# A nanobody against bacterial cold shock protein 1

Cold shock protein 1 belongs to a family of small bacterial proteins that bind single-stranded nucleic acids. The site studied here comprised an aromatic patch on its strands, a polar stretch carrying acidic residues, and an arginine-bearing loop.

Target sequence: MPNGIVLWFNTEKGYGFIKAKDGSEIFVRENAITSAGLRTLNEGQKVIFDIEMDKDPRGPSASNVVVQ

Starting nanobody sequence: EVQLVESGGGVVQPGGSLRLSCAASGFTFSKHSMYWYRQAAGIERELIASISPGGVALYVDSVKGRFTISRDNSENTMYLQMNSLRAEDTGLYYCARPILTSPDDAPDDEGPEFYWGQGTLVTVSS

Predicted structure:
Amino acid sequence: MPNGIVLWFNTEKGYGFIKAKDGSEIFVRENAITSAGLRTLNEGQKVIFDIEMDKDPRGPSASNVVVQ
Amino acid sequence: EVQLVESGGGVVQPGGSLRLSCAASGFTFSKHSMYWYRQAAGIERELIASISPGGVALYVDSVKGRFTISRDNSENTMYLQMNSLRAEDTGLYYCARPILTSPDDAPDDEGPEFYWGQGTLVTVSS
Repeated sequence: MPNGIVLWFNTEKGYGFIKAKDGSEIFVRENAITSAGLRTLNEGQKVIFDIEMDKDPRGPSASNVVVQ
Repeated sequence: EVQLVESGGGVVQPGGSLRLSCAASGFTFSKHSMYWYRQAAGIERELIASISPGGVALYVDSVKGRFTISRDNSENTMYLQMNSLRAEDTGLYYCARPILTSPDDAPDDEGPEFYWGQGTLVTVSS
């Protein structure tokens, strides 16, 4: 189960990056956040997520992002 | 300066195989995820495979089981072994590396930019 740390998230633009345990940088949009009531992430938050290869043409992206 | 140079493209029959290479320079190759994209005529580029710094590979469903991405960090080279090629695999194949921007420099178009190679052409035809 993929887990990582939020590298950064730009709330105004609605996207950011997660650093996964294997060293990869995973793109995350605000609409991928499924924790109730959250529309943003903060640097340093621990998250679990799925990785989607074909959901975003700009590369692998996080989905079902839950802040721990 | 970052450079990515693809090679290994060519013309093959359906069911054939090709091995593509991506020679990388201008950055610490071993610290970055690397990606393969392809572009058929009249279609936007599509991601087909990625490989993490630690060697974890991911594939889109259309190539899973047929293509294998790998990397050789000592040679600064990424590879794509393509087997069981089909006519729908025809296109220009690019290697890519994401450009990680800071939060203050994030583009308005909602996503990362990439360094791209020039591409190598793969034609699958009988």

All structures and binding effects described here came from computation, not measurement. Residues are numbered sequentially along each chain, without an antibody scheme. Each round altered the reference, meaning the best design so far, and its changes were carried forward only where stated.

## The polar stretch and the arginine loop

Round 1 changed binder Ser52 to Ala and Phe114 to Trp. The serine had rested against target Ser24, and the phenylalanine against target Arg58. The pair left the predicted hold on the target about as it was. Ala52 only grazed target Asp22 and Ser24, while Trp114 covered target Arg58 and Gly59. A loss may have offset a gain, or neither change may have mattered much.

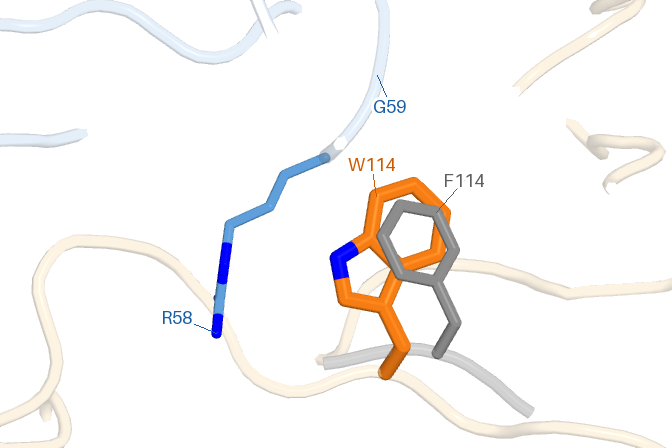
Binder Phe114 to Trp beside target Arg58 and Gly59, with the old side chain gray, the new one orange and target residues blue. Only one of the repeated predictions is pictured each time, with dashes for its possible hydrogen bonds; the text counts only contacts that most of the models share.

Round 2 changed binder Glu110 to Gly, in CDR3. The glutamate had formed a salt bridge with target Arg29, and its backbone had hydrogen-bonded to target Arg29 and Arg58. Once the change was made, the modelled interaction was preserved. Glycine lost the salt bridge but kept the backbone bonds, suggesting that the side chain added little.

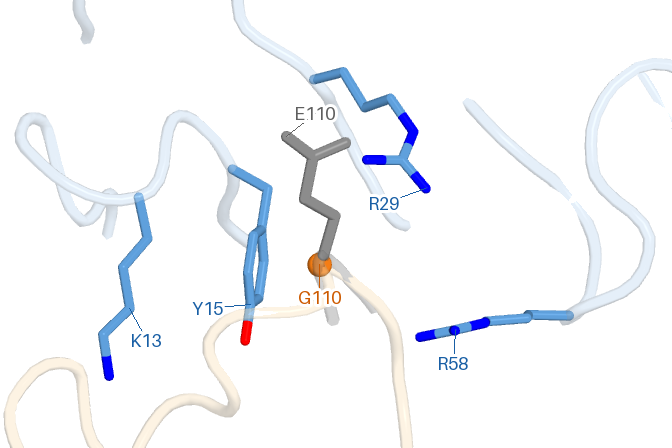
Binder Glu110 to Gly, with target Lys13, Tyr15, Arg29 and Arg58.

## CDR2 beside target Ile51 and Met53

Round 3 changed binder Leu58 to Phe, where the leucine had lain against target Ile51 and Met53. Binding was predicted to be poorer. The variant could not be placed reliably on the target, so its contacts offered no explanation, although a rigid ring may have fitted badly.

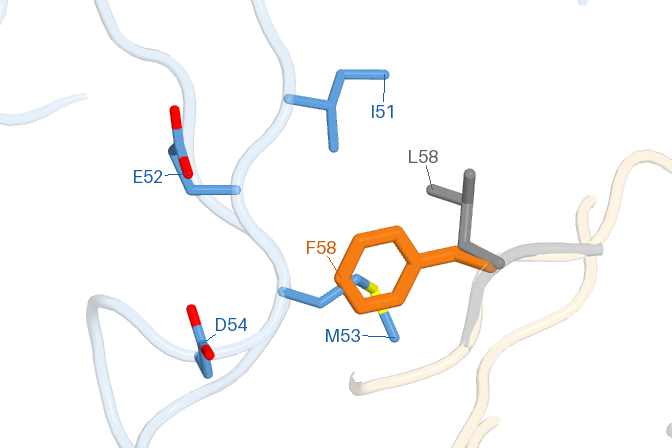
Binder Leu58 to Phe, overlaid on the earlier design's pose, with target Ile51, Glu52, Met53 and Asp54.

Round 4 changed binder Leu58 to Arg, again replacing the contact with target Ile51 and Met53. This left the computed hold tighter, and the variant became the reference. Arginine retained that packing while adding a salt bridge to target Asp22 and a hydrogen bond to target Ser24. Its flexible hydrocarbon stem probably stood in for leucine while its charged tip reached the polar neighbours.

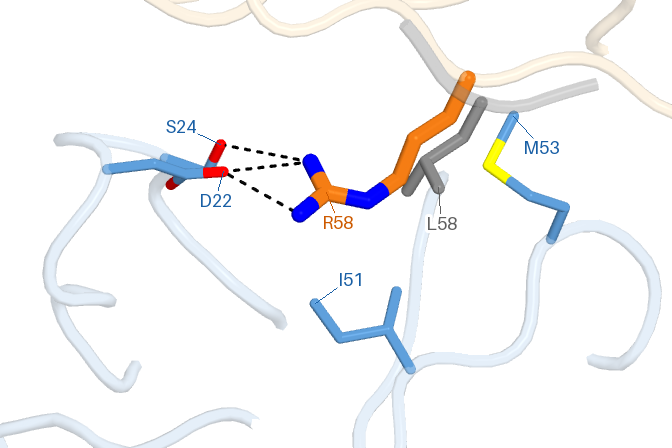
Binder Leu58 to Arg, with target Asp22, Ser24, Ile51 and Met53.

## CDR1 and CDR3 along the target strands

Round 5 changed binder Thr101 to Val. The threonine had hydrogen-bonded through its backbone to target Trp8. With valine in place, the predicted interaction matched that of the reference. Val101 merely brushed the tryptophan, so the bond seemed to have contributed little.

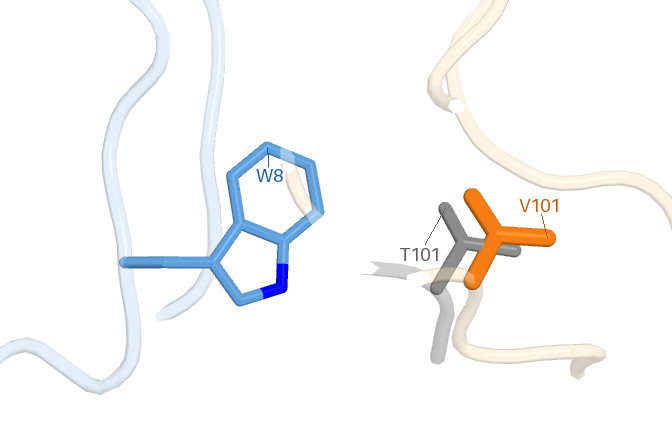
Binder Thr101 to Val beside target Trp8.

Round 6 changed binder Ser33 to Asp, in CDR1, where the serine had hydrogen-bonded to target Glu25. Binding was expected to be better, and Asp33 joined the reference. Aspartate lay against target Ser24 and hydrogen-bonded both to it and to the backbone of target Glu25. A carboxylate is a good hydrogen-bond acceptor, which may have outweighed repulsion from the nearby glutamate.

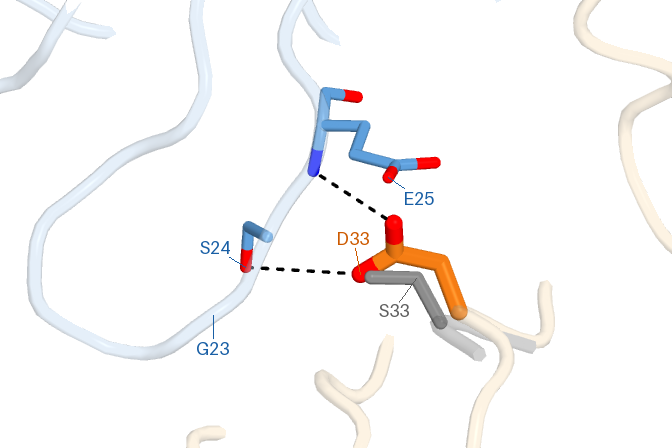
Binder Ser33 to Asp, with target Gly23, Ser24 and Glu25.

Round 7 changed binder Asp33 to Gln and Pro98 to Tyr. The aspartate had engaged target Ser24 and Glu25, whereas the proline had made no lasting contact. Together they tightened the modelled hold, and both were carried forward. Gln33 kept the bond to the target backbone without the charge repulsion. Tyr98 settled against target Phe17 and Arg58 and bonded to the arginine's backbone, while binder Leu100 lost its packing on target Phe17 and Glu25. This round alone could not apportion the gain.

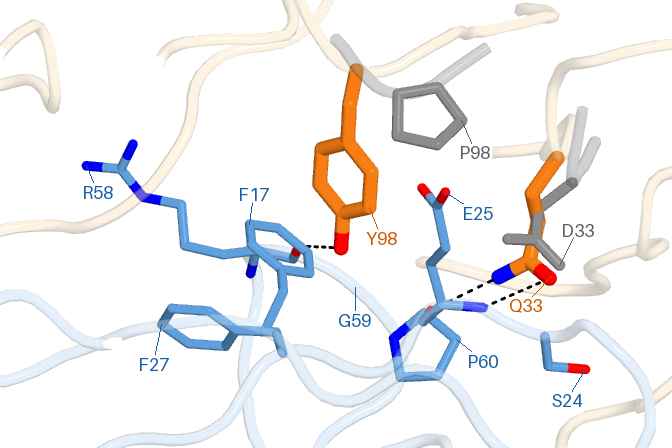
Binder Asp33 to Gln and Pro98 to Tyr, with target residues including Phe17, Ser24, Glu25 and Arg58.

Round 8 changed binder Gln33 to Lys. The glutamine had touched target Ser24 and bonded to the backbone of target Glu25. Once lysine was introduced, the computed interaction was severely undermined, and no dependable pose emerged. Lysine might seem a natural partner for the glutamate, but its ammonium group cannot accept a hydrogen bond, which may have been what the target backbone required.

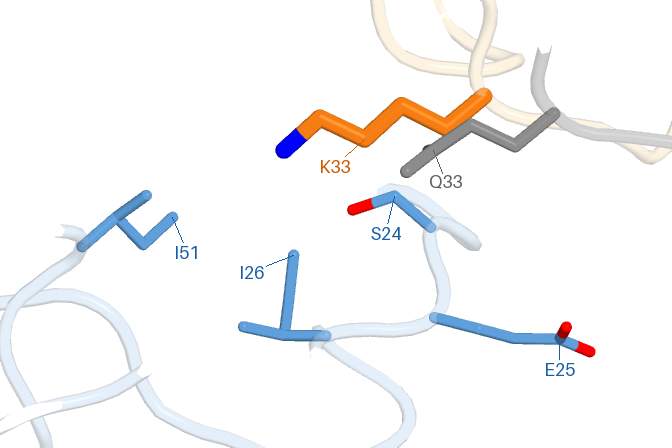
Binder Gln33 to Lys, with target Ser24, Glu25, Ile26 and Ile51.

Round 9 repeated binder Thr101 to Val, in a reference whose threonine only skimmed target Trp8. Predicted binding was comparable. Valine now packed against the indole ring, but that contact brought no evident benefit.

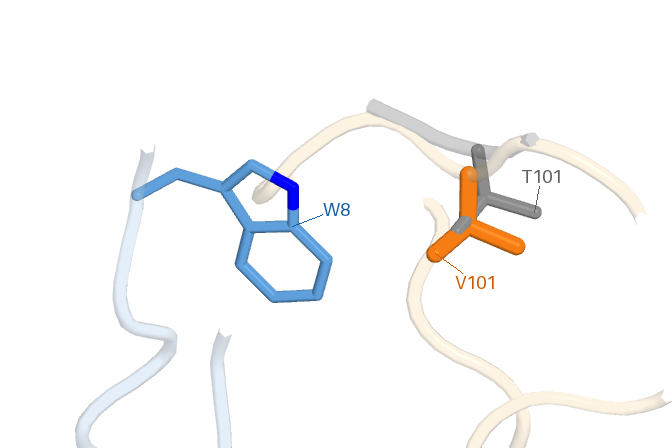
Binder Thr101 to Val, shown with target Trp8.

Round 10 changed binder Gln33 to Asp, replacing the amide that had met target Ser24 and the Glu25 backbone. The predicted hold became tighter, and this variant became the reference. Aspartate kept the backbone bond despite the neighbouring negative charge, and binder Ser52 gained contact with target Ser24. The shorter, charged acceptor may have made a better bond, though the contacts did not settle this. Since Tyr98 was now the only difference from the round 6 design, the gain in round 7 could be traced to it.

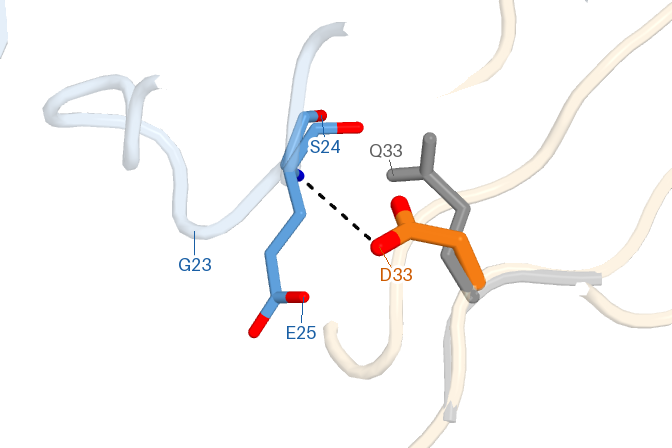
Binder Gln33 to Asp, with target Gly23, Ser24 and Glu25.

## The aromatic patch and the charged contacts

Round 11 changed binder Pro112 to Ser. The proline had nestled among target Tyr15, Phe17, Phe27 and Arg58, with its backbone bonded to that arginine. After the change, the modelled interaction was greatly weakened. Serine found no stable contact, and binder Glu110 lost its backbone bond to target Arg29. Proline's ring probably both fitted the aromatic faces and held CDR3 in shape.

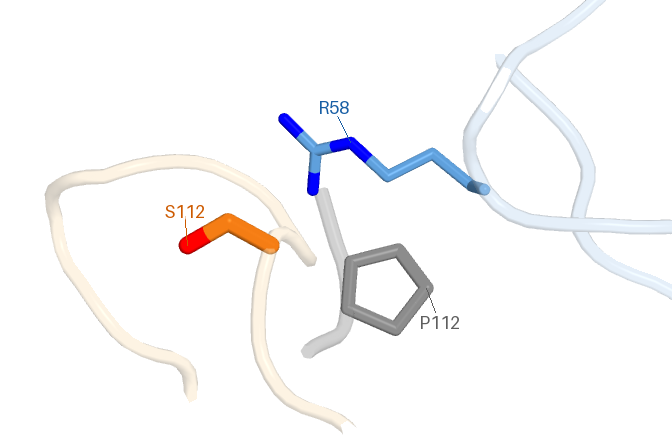
Binder Pro112 to Ser near target Arg58, with the old binder overlaid on the new pose.

Round 12 changed binder Arg58 to Trp and Glu113 to Arg. The binder's arginine had spanned target Asp22, Ser24, Ile51 and Met53, and Glu113 had formed a salt bridge with the target's own Arg58. Binding was predicted to be far poorer. Trp58 retained only target Met53, and Arg113 had no steady partner. Lost salt bridges, a bulky ring and a positive charge near the target arginine were all plausible causes, but the two changes could not be separated.

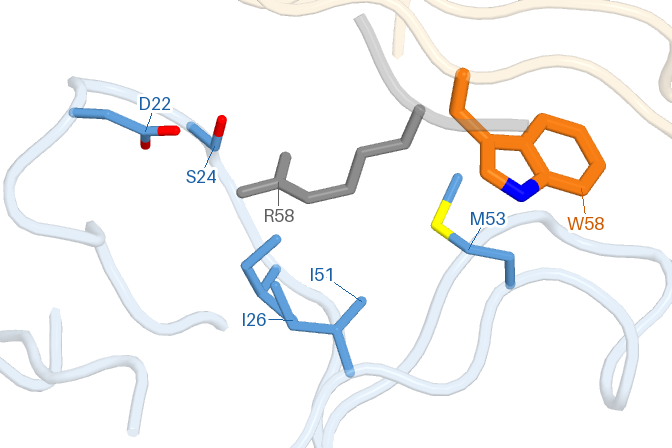
Binder Arg58 to Trp, with target Asp22, Ser24, Ile26, Ile51 and Met53.

Round 13 changed binder Pro107 to Lys, where the backbone had hydrogen-bonded to target Tyr15. This left the computed hold much as before. The bond disappeared and lysine made only glancing contact with target Lys13, so this proline appeared more replaceable than binder Pro112.

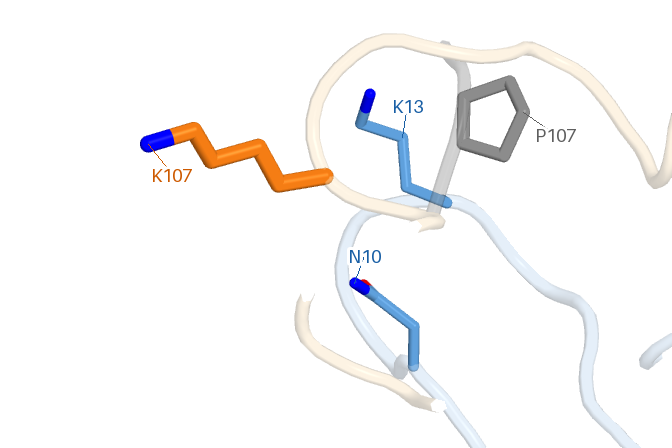
Binder Pro107 to Lys near target Asn10 and Lys13, with the old binder overlaid on the new pose.

## CDR1 between target Glu25 and Pro60

Round 14 changed binder Asp33 to Ala, removing the carboxylate that had bonded to the backbone of target Glu25. The predicted interaction was sharply undermined. Alanine simply rested against the glutamate, and new bonds from binder Tyr35 and Ser52 to the target backbone did not compensate. The aspartate's hydrogen bond was apparently worth more than relief from repulsion.

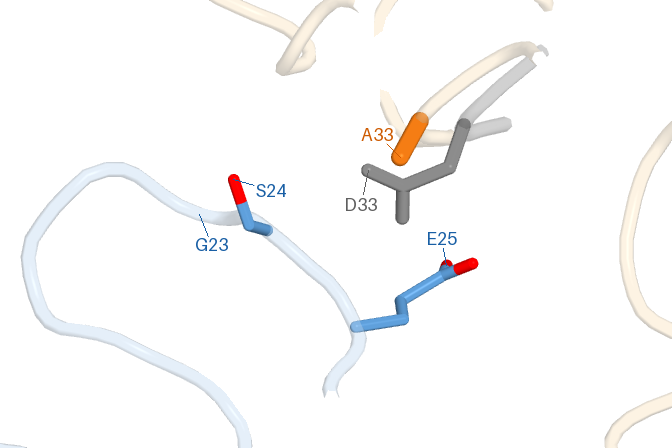
Binder Asp33 to Ala, with target Gly23, Ser24 and Glu25.

Round 15 changed binder Tyr35 to Ile, where the ring had leaned on target Pro60. Binding was expected to be poorer. Isoleucine scarcely reached the proline, and binder Asp61 now lay near the like charge of target Asp54. The shorter, branched side chain probably could not replace a flat aromatic face.

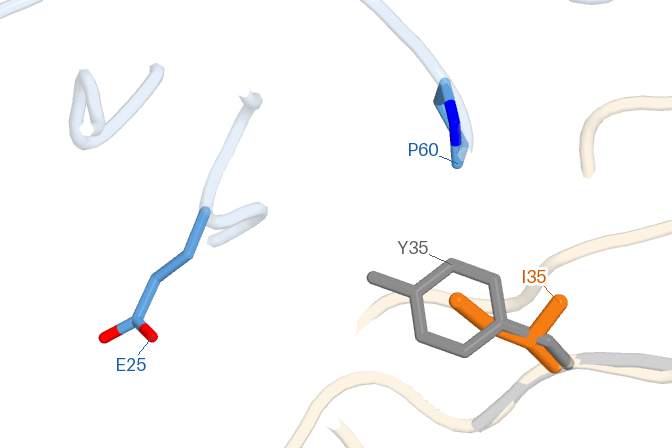
Binder Tyr35 to Ile, with target Glu25 and Pro60.

## CDR3 around target Arg58 and Trp8

Round 16 changed binder Tyr59 to Ala and Glu113 to Gln. The tyrosine had lightly touched target Met53, and the glutamate had paired with target Arg58. The changes left the modelled hold about the same. Each new residue only brushed the old partner, suggesting that neither the ring nor this salt bridge was essential.

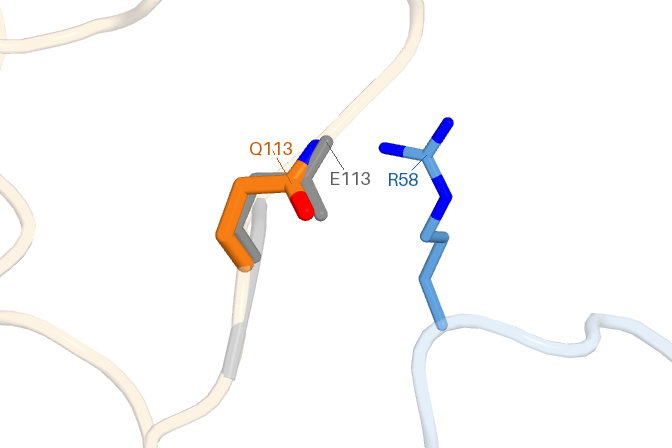
Binder Glu113 to Gln beside target Arg58.

Round 17 changed binder Thr101 to Asn, at its marginal contact with target Trp8. Once this was done, the computed interaction was preserved. Asparagine touched the tryptophan just as faintly, consistent with a tolerant position at the rim of the interface.

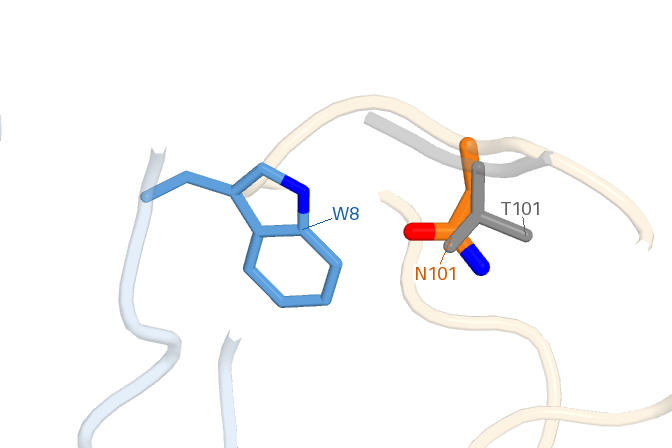
Binder Thr101 to Asn beside target Trp8.

Round 18 changed binder Phe114 to Tyr, adding a hydroxyl to the ring that had lain against target Arg58. Predicted binding was poorer. Tyrosine kept the packing and bonded to that arginine's backbone, but binder Tyr98 lost its own bond there. Binder Tyr37 also lost its bond to target Pro57, and binder Pro112 its contact with target Tyr15. The hydroxyl may have competed for a partner that was already satisfied.

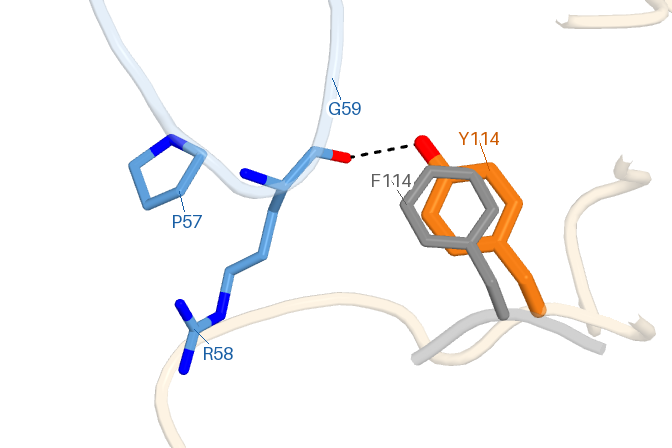
Binder Phe114 to Tyr, with target Pro57, Arg58 and Gly59.

Round 19 changed binder Asp33 to Ser and Phe114 to Leu. The old residues had engaged the backbone of target Glu25 and the surface of target Arg58, respectively. The pair left the predicted hold far looser. Ser33 hydrogen-bonded to Glu25 in a different arrangement and Leu114 still met the arginine, but binder Tyr37 and Gly111 lost bonds to the target loop. Round 6 suggested that serine bore part of the cost, while leucine's share remained unknown.

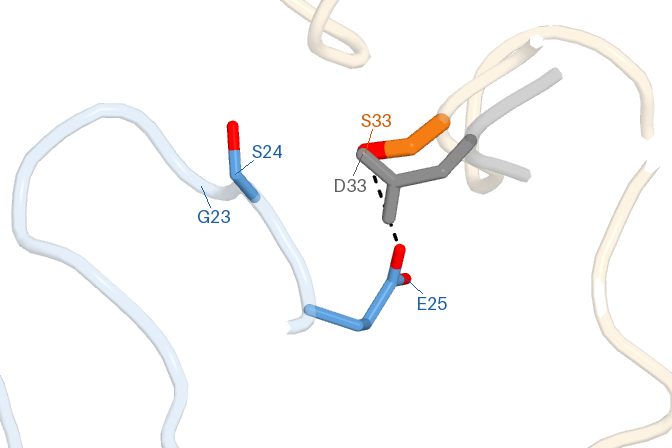
Binder Asp33 to Ser, with target Gly23, Ser24 and Glu25.

## The interface as a whole

The best design in the series was that of round 10. It differed from the start by Ser33 to Asp, Leu58 to Arg and Pro98 to Tyr, and was predicted to bind far better, with a confidently modelled interface.

Its sequence: EVQLVESGGGVVQPGGSLRLSCAASGFTFSKHDMYWYRQAAGIERELIASISPGGVARYVDSVKGRFTISRDNSENTMYLQMNSLRAEDTGLYYCARYILTSPDDAPDDEGPEFYWGQGTLVTVSS

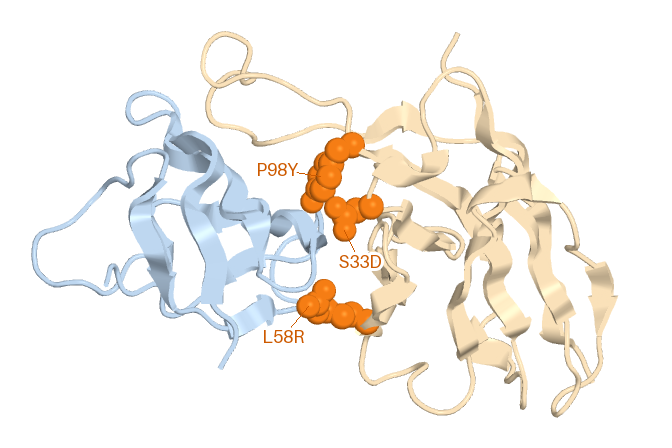
The whole final complex, with the target pale blue, the binder pale orange and side chains that differ from the start as orange spheres.

Along the target's polar stretch, the predictions favored a short hydrogen-bond acceptor at binder position 33, directed at the backbone of target Glu25. Aspartate outranked Ser and Gln despite the nearby like charge, and Ala and Lys were strongly disfavored. At binder position 58 they favored arginine, which could cover target Ile51 and Met53 while pairing with target Asp22. Both variants with an aromatic ring there fared worse, although one carried a second change.

Around the aromatic patch and the arginine loop, the predictions favored rings on the binder: Pro112 among the target's aromatic residues, Tyr98 against target Phe17 and Arg58, Tyr35 on target Pro60, and Phe114 on target Arg58. They argued against Ser at binder position 112, Ile at 35 and an added hydroxyl at 114. Binder positions 101, 107 and 110 tolerated the substitutions tried, as did 59 and 113 when changed together to Ala and Gln, so the CDR3 salt bridges appeared to matter less to predicted binding than the fit of these rings.